# Antibody side chains at the surface of a HEPN domain-containing protein

Target, a HEPN domain-containing protein: MNHHDEASLRSAISRAYYGVFCISRNKKDFKNYKLKKGENIHRIIINKYKNSHDNNEKIVGKYLDDLRRNRNYSDYDEDKTIDFELAQRVLIKTKKILDNLGIKL

Starting antibody Fv: VH: QVQLQQSGTELKKPGASVKISCKATGYTFTGFYMEWIKQRPGHGLEWIGEIDPSNGNTNYNENFKGKATFTANTSSNTVYMQLSSLTSEDSAVYYCARPYGDIPFKYWGQGTLVTVSA VL: DIVMTQSQKFMSTSVGDRVSVTCKASQNVFEFLAWYQEKPGQSPKTLIYSASYRVSGVPDRFTGSASGTDFTLTITNVQSEDLAEYFCQQDFDEPLTFGGGTKLEIK

Co-folded model of the target and the binder:
């Protein structure tokens, strides 16, 4: 395995997850939302999408929920072996989120 | 390899409480949520809720609010579920489980039997 | 809550047969459905996720399919080790909910 490709893939996964969450939050006008005690901004945004009347947005909510439970995909392995299957699933899911939001890459 | 090792069988009287442990090995403990599932004969499987071990945030099925409480200890890579005010309805096998990508419960603990009787 | 219904609680089959376990969601869960196998004395094992994708290591004789809110786990060339209870579970919305289970007996 090429270590340069591994490091690049880990970086891409982290940026993709964080980026799509921020884009999803901003599209629902939650950029400046002030959290109350005990609130989790990820769950608030996810519930906002899941409660949409638009099926594409409901699916975005589900995909964000999956990413929430698996946030540290890139923190898998101290012995420098990357789980390419998991990484691929994450990247595919982030692309699906963008597609359902109507955002071109 | 991912392993979830649960504490052993519990025999309790009504009104007591019980605390079940789930020790995680083979992965970065704080990188994934941990899920809890109840299995009672004749009632199938019920999702109890989940905990984020990185910050202690919890999310409970409404039916288990006030019954179940999750905690996590990052120095021992262990999550706990406490069940309060035990009744015979709490007699069940309890599982911890961890997600993997799109798979909601990929890795399962071996289960902990709780029996509540007078 | 989304109710998952497995109307057949018991099914009987023979080695080499084809059997289908069905599951119905009370509302749209899209493809977000998983199938579990629980053998006597063992923890549940995930077979299928996202309605139709096999978990790595699951034999290809297990297939999942969906039509609207109706979901099917099909087992072809049934083997004696397929003696188990099978549960569906929707993974779309909280609370996550399971079907009541279908016990498969092998003659």
């Amino acid at each position: 395995m090429n270590h340069h490709d591994e490091a690049s893939l880990r970086s891409a996964i982290s940026r993709a997850y964080y980026g799509v969450f921020c884009i999803s939050r901003n599209k629902k006008d939650f950029k400046n939302y002030k959290l109350k005690k005990g609130e989790n901004i990820h769950r608030i945004i996810i519930n906002k999408y899941k409660n949409s009347h638009d099926n594409n947005e409901k699916i975005v909510g589900k995909y964000l929920d999956d990413l929430r439970r698996n946030r540290n995909y890139s923190d898998y392995d101290e012995d420098k072996t990357i789980d390419f299957e998991l990484a691929q699933r994450v990247l595919i899911k982030t692309k699906k989120i963008l597609d359902n939001l109507g955002i071109k890459l | 390899q991912v392993q979830l090792q649960q504490s052993g069988t519990e025999l309790k009287k009504p009104g007591a409480s019980v605390k079940i442990s789930c020790k995680a090995t083979g992965y970065t403990f704080t990188g994934f949520y941990m899920e809890w599932i109840k299995q009672r004969p004749g009632h199938g499987l019920e999702w109890i809720g989940e905990i984020d071990p990185s910050n202690g945030n919890t999310n409970y099925n409404e039916n288990f609010k006030g019954k179940a409480t999750f905690t996590a200890n990052t120095s021992s890579n262990t999550v706990y579920m406490q069940l309060s005010s035990l009744t015979s309805e709490d007699s069940a096998v309890y599982y911890c489980a961890r997600p993997y990508g799109d798979i909601p419960f990929k890795y399962w603990g071996q289960g902990t039997l709780v029996t509540v009787s007078a | 809550d989304i109710v998952m219904t497995q109307s057949q609680k018991f099914m009987s089959t023979s080695v080499g047969d084809r059997v289908s376990v069905t599951c119905k969601a009370s509302q749209n869960v899209f493809e977000f459905l998983a199938w579990y196998q629980e053998k006597p004395g063992q923890s549940p094992k995930t077979l299928i996720y996202s309605a139709s994708y096999r978990v790595s290591g699951v034999p290809d004789r297990f297939t999942g399919s969906a039509s609207g809110t109706d979901f099917t786990l099909t087992i072809t060339n049934v083997q004696s080790e397929d003696l188990a209870e099978y549960f569906c579970q929707q993974d779309f919305d909280e609370p996550l909910t399971f079907g009541g289970g279908t016990k498969l007996e092998i003659k």

The site is largely helical and rich in basic residues. VH meets the R68–N72 stretch, R43, L86 and K93, while VL covers N55–Y63 and reaches R69 and R89. Antibody residues are marked VH or VL, unmarked residues are the target's, and numbering is sequential along each chain. Every structure and outcome here is computed, and none is measured. Each mutant is compared with its parent, the best design so far.

## 1. VH T28N, G31A and G101I

In CDR-H1, VH T28 has no stable contact and VH G31 skims R69–N72; in CDR-H3, the VH G101 backbone hydrogen-bonds to N70. Predicted affinity is essentially unchanged, so the parent stays. VH N28 bonds to D77, VH A31 meets N72 and Y73, and VH I101 lies against N70, L86, R89 and V90, without net benefit.

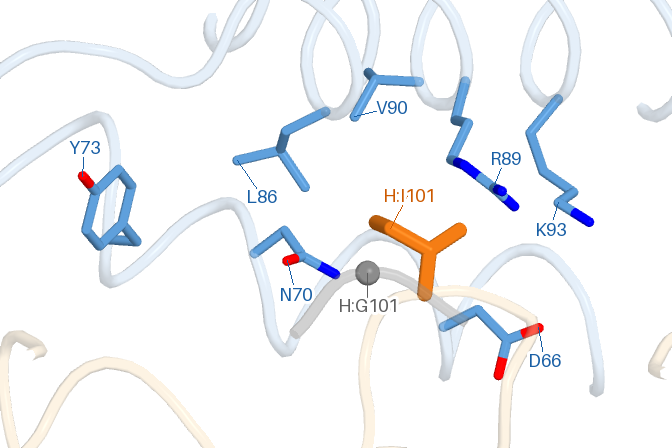
VH G101I near N70, L86 and V90, with the old side chain gray, the new one orange and target residues blue. These views use one predicted model apiece and draw its polar contacts as dashes; the text counts only contacts that most of the models share.

## 2. VH G31M, N59T and I103Y; VL F30W

VH G31 grazes R69–N72, VH N59 (CDR-H2) bonds to R43, VH I103 brushes R89, and VL F30 (CDR-L1) covers N55, K58 and I59. The result is a predicted loss. VH M31 reaches N72, but VH Y103 finds no partner, and the R43 bond and K58 packing disappear, which may explain it.

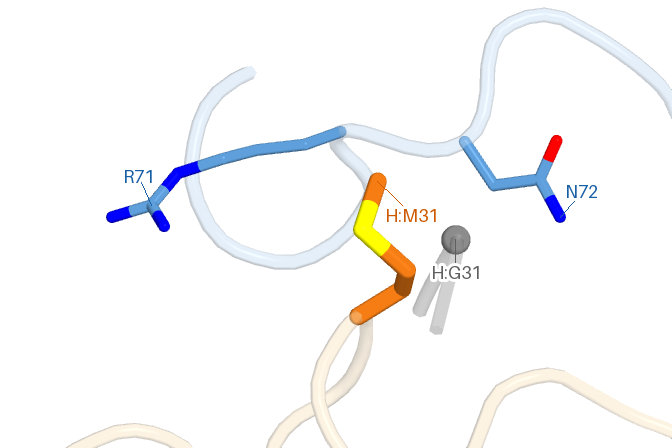
VH G31M beside R71 and N72.

## 3. VH Y33Q, D52Y and Y100H

VH Y33 lies against R68 and R69, VH D52 pairs with R71, and VH Y100 contacts D83 and L86. Predicted affinity falls. The pose shifts and none of the new residues engages firmly. Losing both a ring and an acid beside the arginines is a plausible cause.

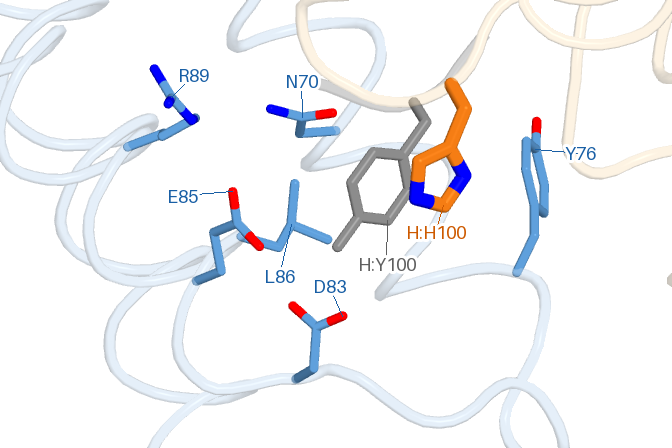
VH Y100H with D83, L86 and R89.

## 4. VH P53L, S54R, N57E and K106L

VH S54 and VH N57, in CDR-H2, only brush R71 and N40 respectively; the other two lack steady partners. The prediction hardly moves. VH R54 meets N72 and VH E57 forms a salt bridge with R43, but a shifted pose loosens VH Y33, perhaps cancelling any benefit.

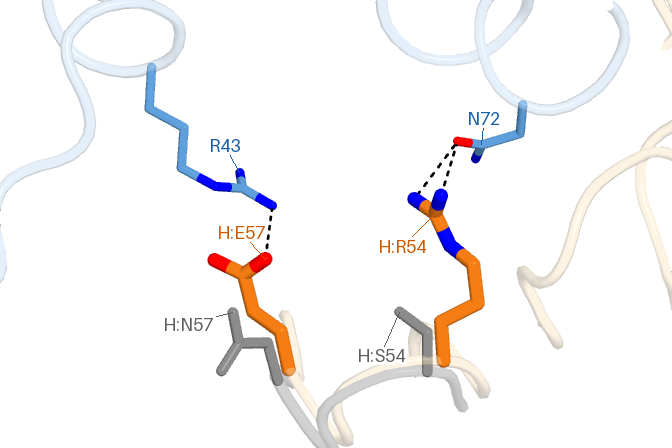
VH S54R and N57E near N72 and R43, with the old binder laid onto the new pose.

## 5. VH T30R and Y100F; VL D91S

The VH T30 backbone bonds to N72, VH Y100 bonds to D83, and VL D91 (CDR-L3) pairs with K62 while lying near the like-charged D66. No clear change is predicted. Those interactions vanish, while VH F100 rests on I82 and L86. Relief of repulsion from D66 may offset the lost salt bridge.

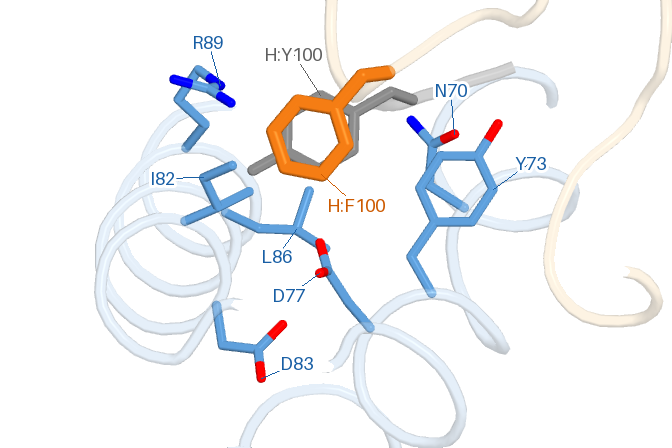
VH Y100F with I82, D83 and L86.

## 6. VH T58H and Y100R; VL F32L

VH T58 grazes R43, VH Y100 contacts D83 and L86, and VL F32 (CDR-L1) sits against I59, K62 and Y63. This mutant gives a predicted loss. Its pose is too uncertain to read contacts from, though an arginine near R89 and the missing VL ring are both suspects.

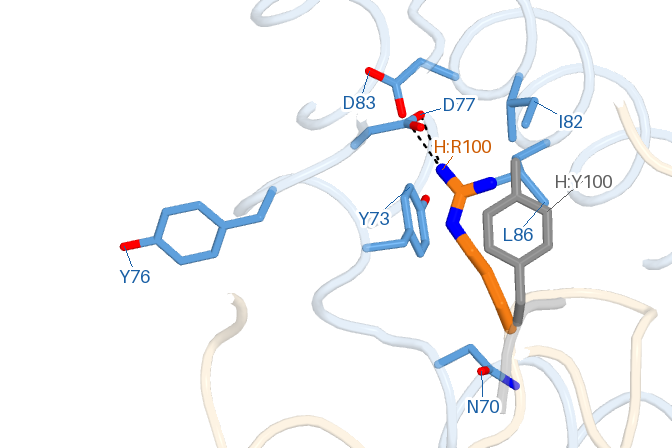
VH Y100R with Y73, D83 and L86.

## 7. VL F32D, Y49L and E94A

VL F32 covers I59, K62 and Y63, framework residue VL Y49 bonds to R89, and VL E94 (CDR-L3) pairs with R69. Predicted affinity falls steeply. No reliable pose emerges; stripping aromatic packing and a charge pair together probably removes too much support.

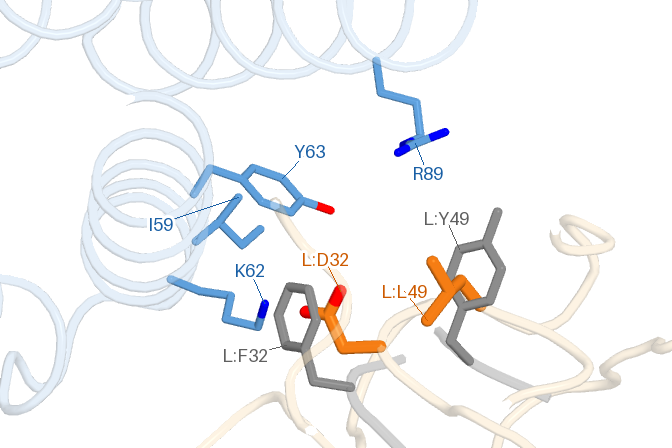
VL F32D and Y49L with I59, K62, Y63 and R89.

## 8. VH N59T, G101A and I103G; VL F32L

VH N59 bonds to R43, VH G101 bonds to N70, VH I103 skims R89, and VL F32 lies on the I59–Y63 patch. A large loss is predicted, again without a dependable pose. Every mutant lacking VL F32 loses its defined placement, suggesting that the ring matters, although it is never replaced alone.

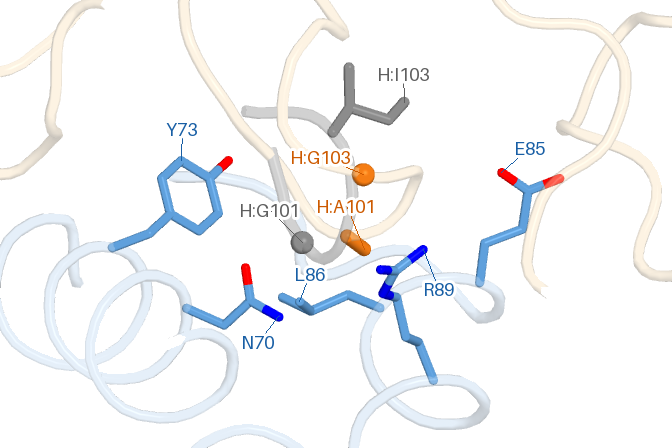
VH G101A and I103G near N70, L86 and R89.

## 9. VH Y33F, Y100E and G101I

VH Y33 hydrogen-bonds to R68, VH Y100 contacts D83 and L86, and VH G101 offers only its backbone to N70. Predicted affinity rises, and this mutant becomes the parent. VH F33 keeps the arginine packing without the hydroxyl. VH I101 lies against L86, R89 and V90, while VH E100 and the existing VH D102 form salt bridges with R89. Because VH G101I brings no net gain in mutant 1, the benefit may depend on combining nonpolar packing with the added acid or with VH F33.

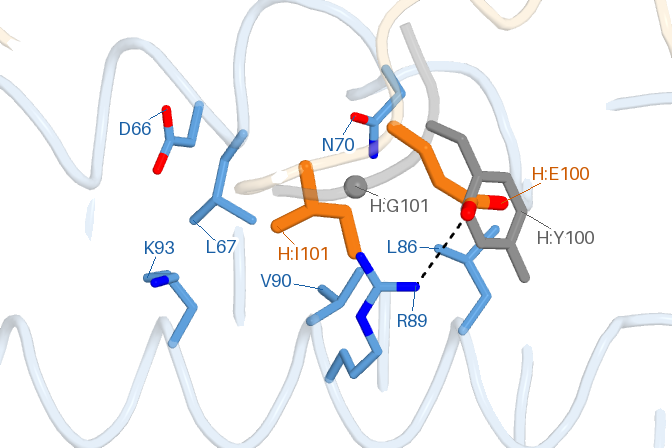
VH G101I and Y100E with L86, R89 and V90.

## 10. VH G31A and F33Y; VL S52T

VH G31 skims R69–Y73, VH F33 packs against R68 and R69 with a backbone bond to R69, and VL S52 (CDR-L2) has no steady contact. The outcome is a predicted loss. VH A31 meets N72, and VH Y33 regains the R68 hydrogen bond but gives up the backbone bond, possibly a poor exchange.

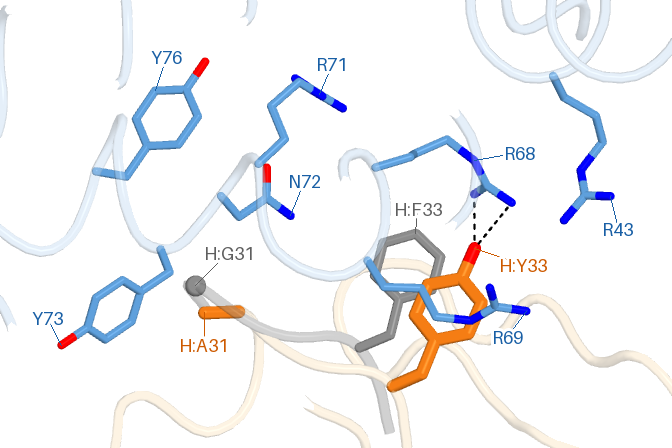
VH F33Y and G31A near R68, R69 and N72.

## 11. VH G31A, F33Y and I101L

VH G31 and VH F33 again start along R68–Y73, while VH I101 contacts N70, L86, R89 and V90. Predicted affinity holds level. VH L101 extends to D66, L67 and K93, suggesting that this hollow accepts either branched side chain. VH Y33 again lacks the R69 backbone bond, so that loss need not be decisive.

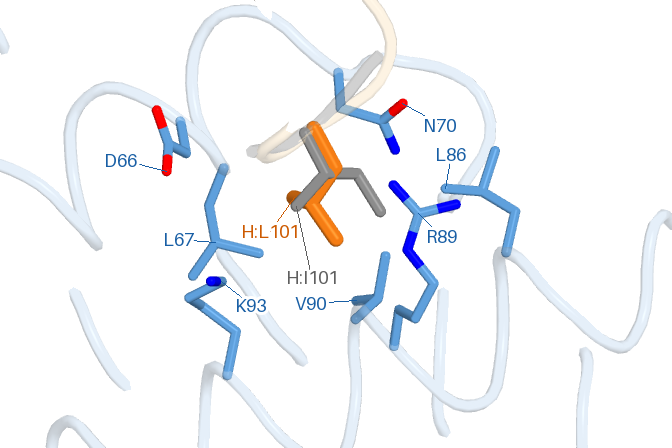
VH I101L among L67, L86, V90 and K93.

## 12. VH F33L and S54G; VL F30L and F92W

VH F33 covers R68 and R69, VH S54 bonds to N72, VL F30 spans N55–I59, and VL F92 contacts K50, K58 and K62. Neither gain nor loss is predicted. The leucines keep only R69 and I59 respectively, and VL W92 retains K58 and K62. New backbone bonds to R69 and R71 may compensate.

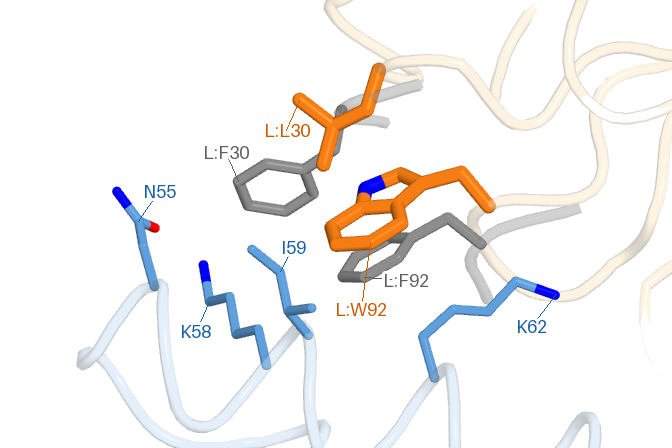
VL F92W and F30L with N55, K58, I59 and K62.

## 13. VH F32A and F33Y; VL S52T

VH F32 (CDR-H1) touches N70, Y73 and L86, VH F33 covers R68 and R69, and VL S52 has no regular partner. Predicted affinity stays about the same. VH A32 retains only N70, but the loop gains backbone bonds to R71 and N72, perhaps because a smaller residue lets it approach.

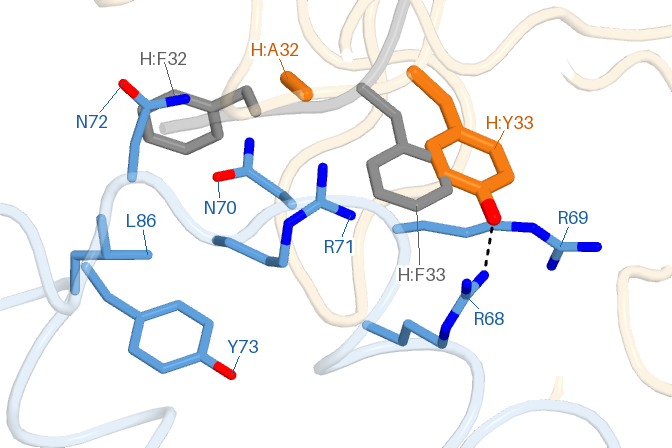
VH F33Y and F32A with R68, R69, N70 and Y73.

## 14. VH S54M and D102E; VL F30Y and D91E

VH S54 bonds to N72, VH D102 pairs with R89 and K93, VL F30 spans N55–I59, and VL D91 holds K62. The predicted loss is large. Both lengthened acids keep their salt bridges, so charge pairing alone seems insufficient. VL Y30 retains only N55, and hydrogen bonds to K50, K62, R43 and N72 disappear, but no single cause is isolated.

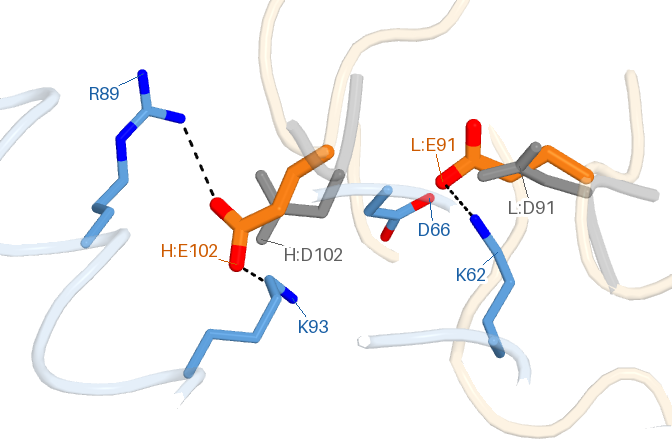
VH D102E and VL D91E with K62, D66, R89 and K93.

## 15. VH G31A, F32S and N57D; VL S52T

VH G31 skims R69–Y73, VH F32 touches N70, Y73 and L86, VH N57 grazes N40, and VL S52 has no steady contact. The result is a predicted gain, and this mutant becomes the parent. VH A31 makes a backbone bond with R71, VH S32 bonds to N70, and VH D57 pairs with R43; VL T52 remains unengaged. A small polar residue and an acid probably suit this stretch, though the similar replacements in mutants 13 and 4 bring no gain.

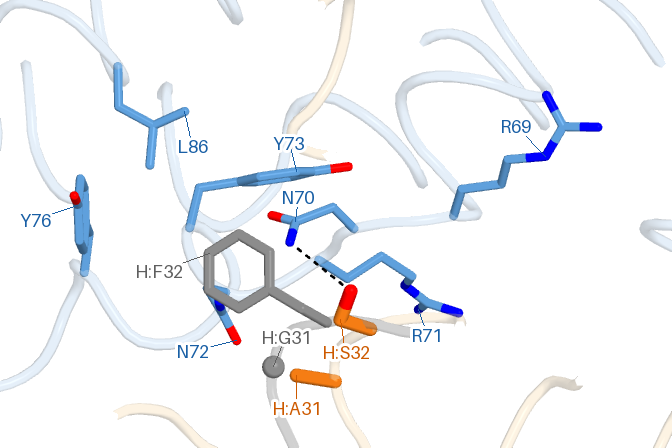
VH G31A and F32S with N70, R71 and N72.

## 16. VH Y27R and F33L; VL D91I

VH Y27 brushes N72, VH F33 covers R68 and R69, and VL D91 pairs with K62. Predicted affinity drops. VH R27 gains a salt bridge to D79, but VH L33 and VL I91 retain only packing against R69 and K62. Leucine at VH 33 and an uncharged VL 91 are each tolerated earlier, so the combination may be responsible.

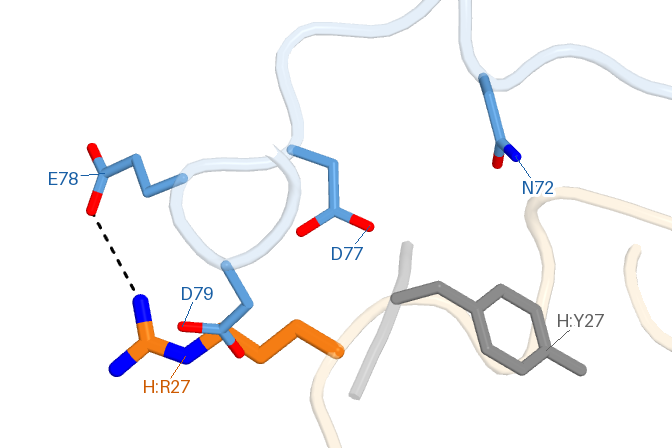
VH Y27R near D77 and D79.

## 17. VH T28N, E50Q and P99Q; VL E94N

VH T28 grazes N72 and K80, the VH P99 backbone bonds to N70, and both VH E50 and VL E94 pair with R69. A loss is predicted. VH Q99 leans on R69, but the neutral amides cannot supply its lost countercharge, a likely cause alongside the broken bonds to N70.

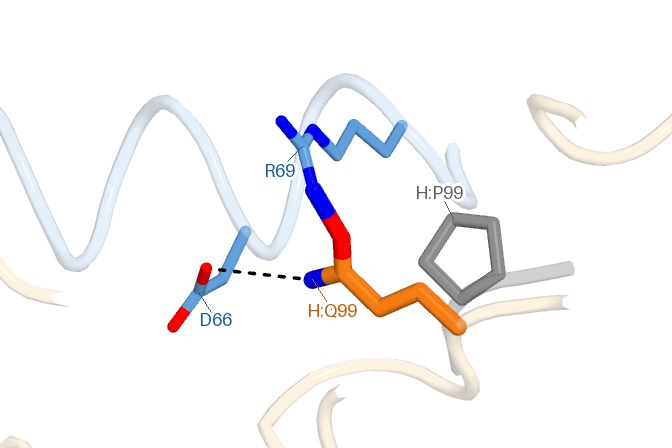
VH P99Q beside D66 and R69.

## What the target favors

Mutant 15 is the best design overall, with a confidently modelled interface and a large predicted gain over the start. It carries VH Y33F, Y100E and G101I from mutant 9, plus VH G31A, F32S and N57D and VL S52T.

Final sequence: VH: QVQLQQSGTELKKPGASVKISCKATGYTFTASFMEWIKQRPGHGLEWIGEIDPSNGDTNYNENFKGKATFTANTSSNTVYMQLSSLTSEDSAVYYCARPEIDIPFKYWGQGTLVTVSA VL: DIVMTQSQKFMSTSVGDRVSVTCKASQNVFEFLAWYQEKPGQSPKTLIYSATYRVSGVPDRFTGSASGTDFTLTITNVQSEDLAEYFCQQDFDEPLTFGGGTKLEIK

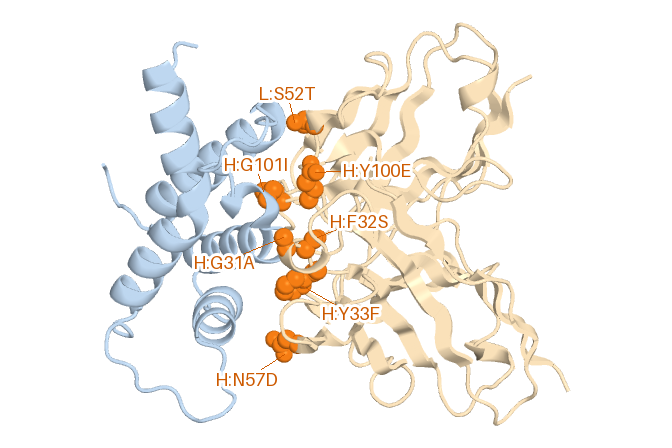
The final complex, with the target pale blue, the binder pale orange and side chains that differ from the start as orange spheres.

Since replacements always come in groups, individual preferences are inferences. The predictions favor acids facing the basic residues: VH E50 and VL E94 at R69, VH D57 at R43, VH E100 at R89, VH D102 at R89 and K93, and, less strictly, VL D91 at K62. They also favor a branched nonpolar residue at VH 101 against L67, L86 and V90, small residues at VH 31 and 32 along N70–N72, and phenylalanine at VH 33 and at VL 30 and 32.

The changes to avoid, on these predictions, are neutralizing the partners of R69, removing the VL F32 ring, placing arginine at VH 100, and lengthening well-paired acids while disturbing the packing around them.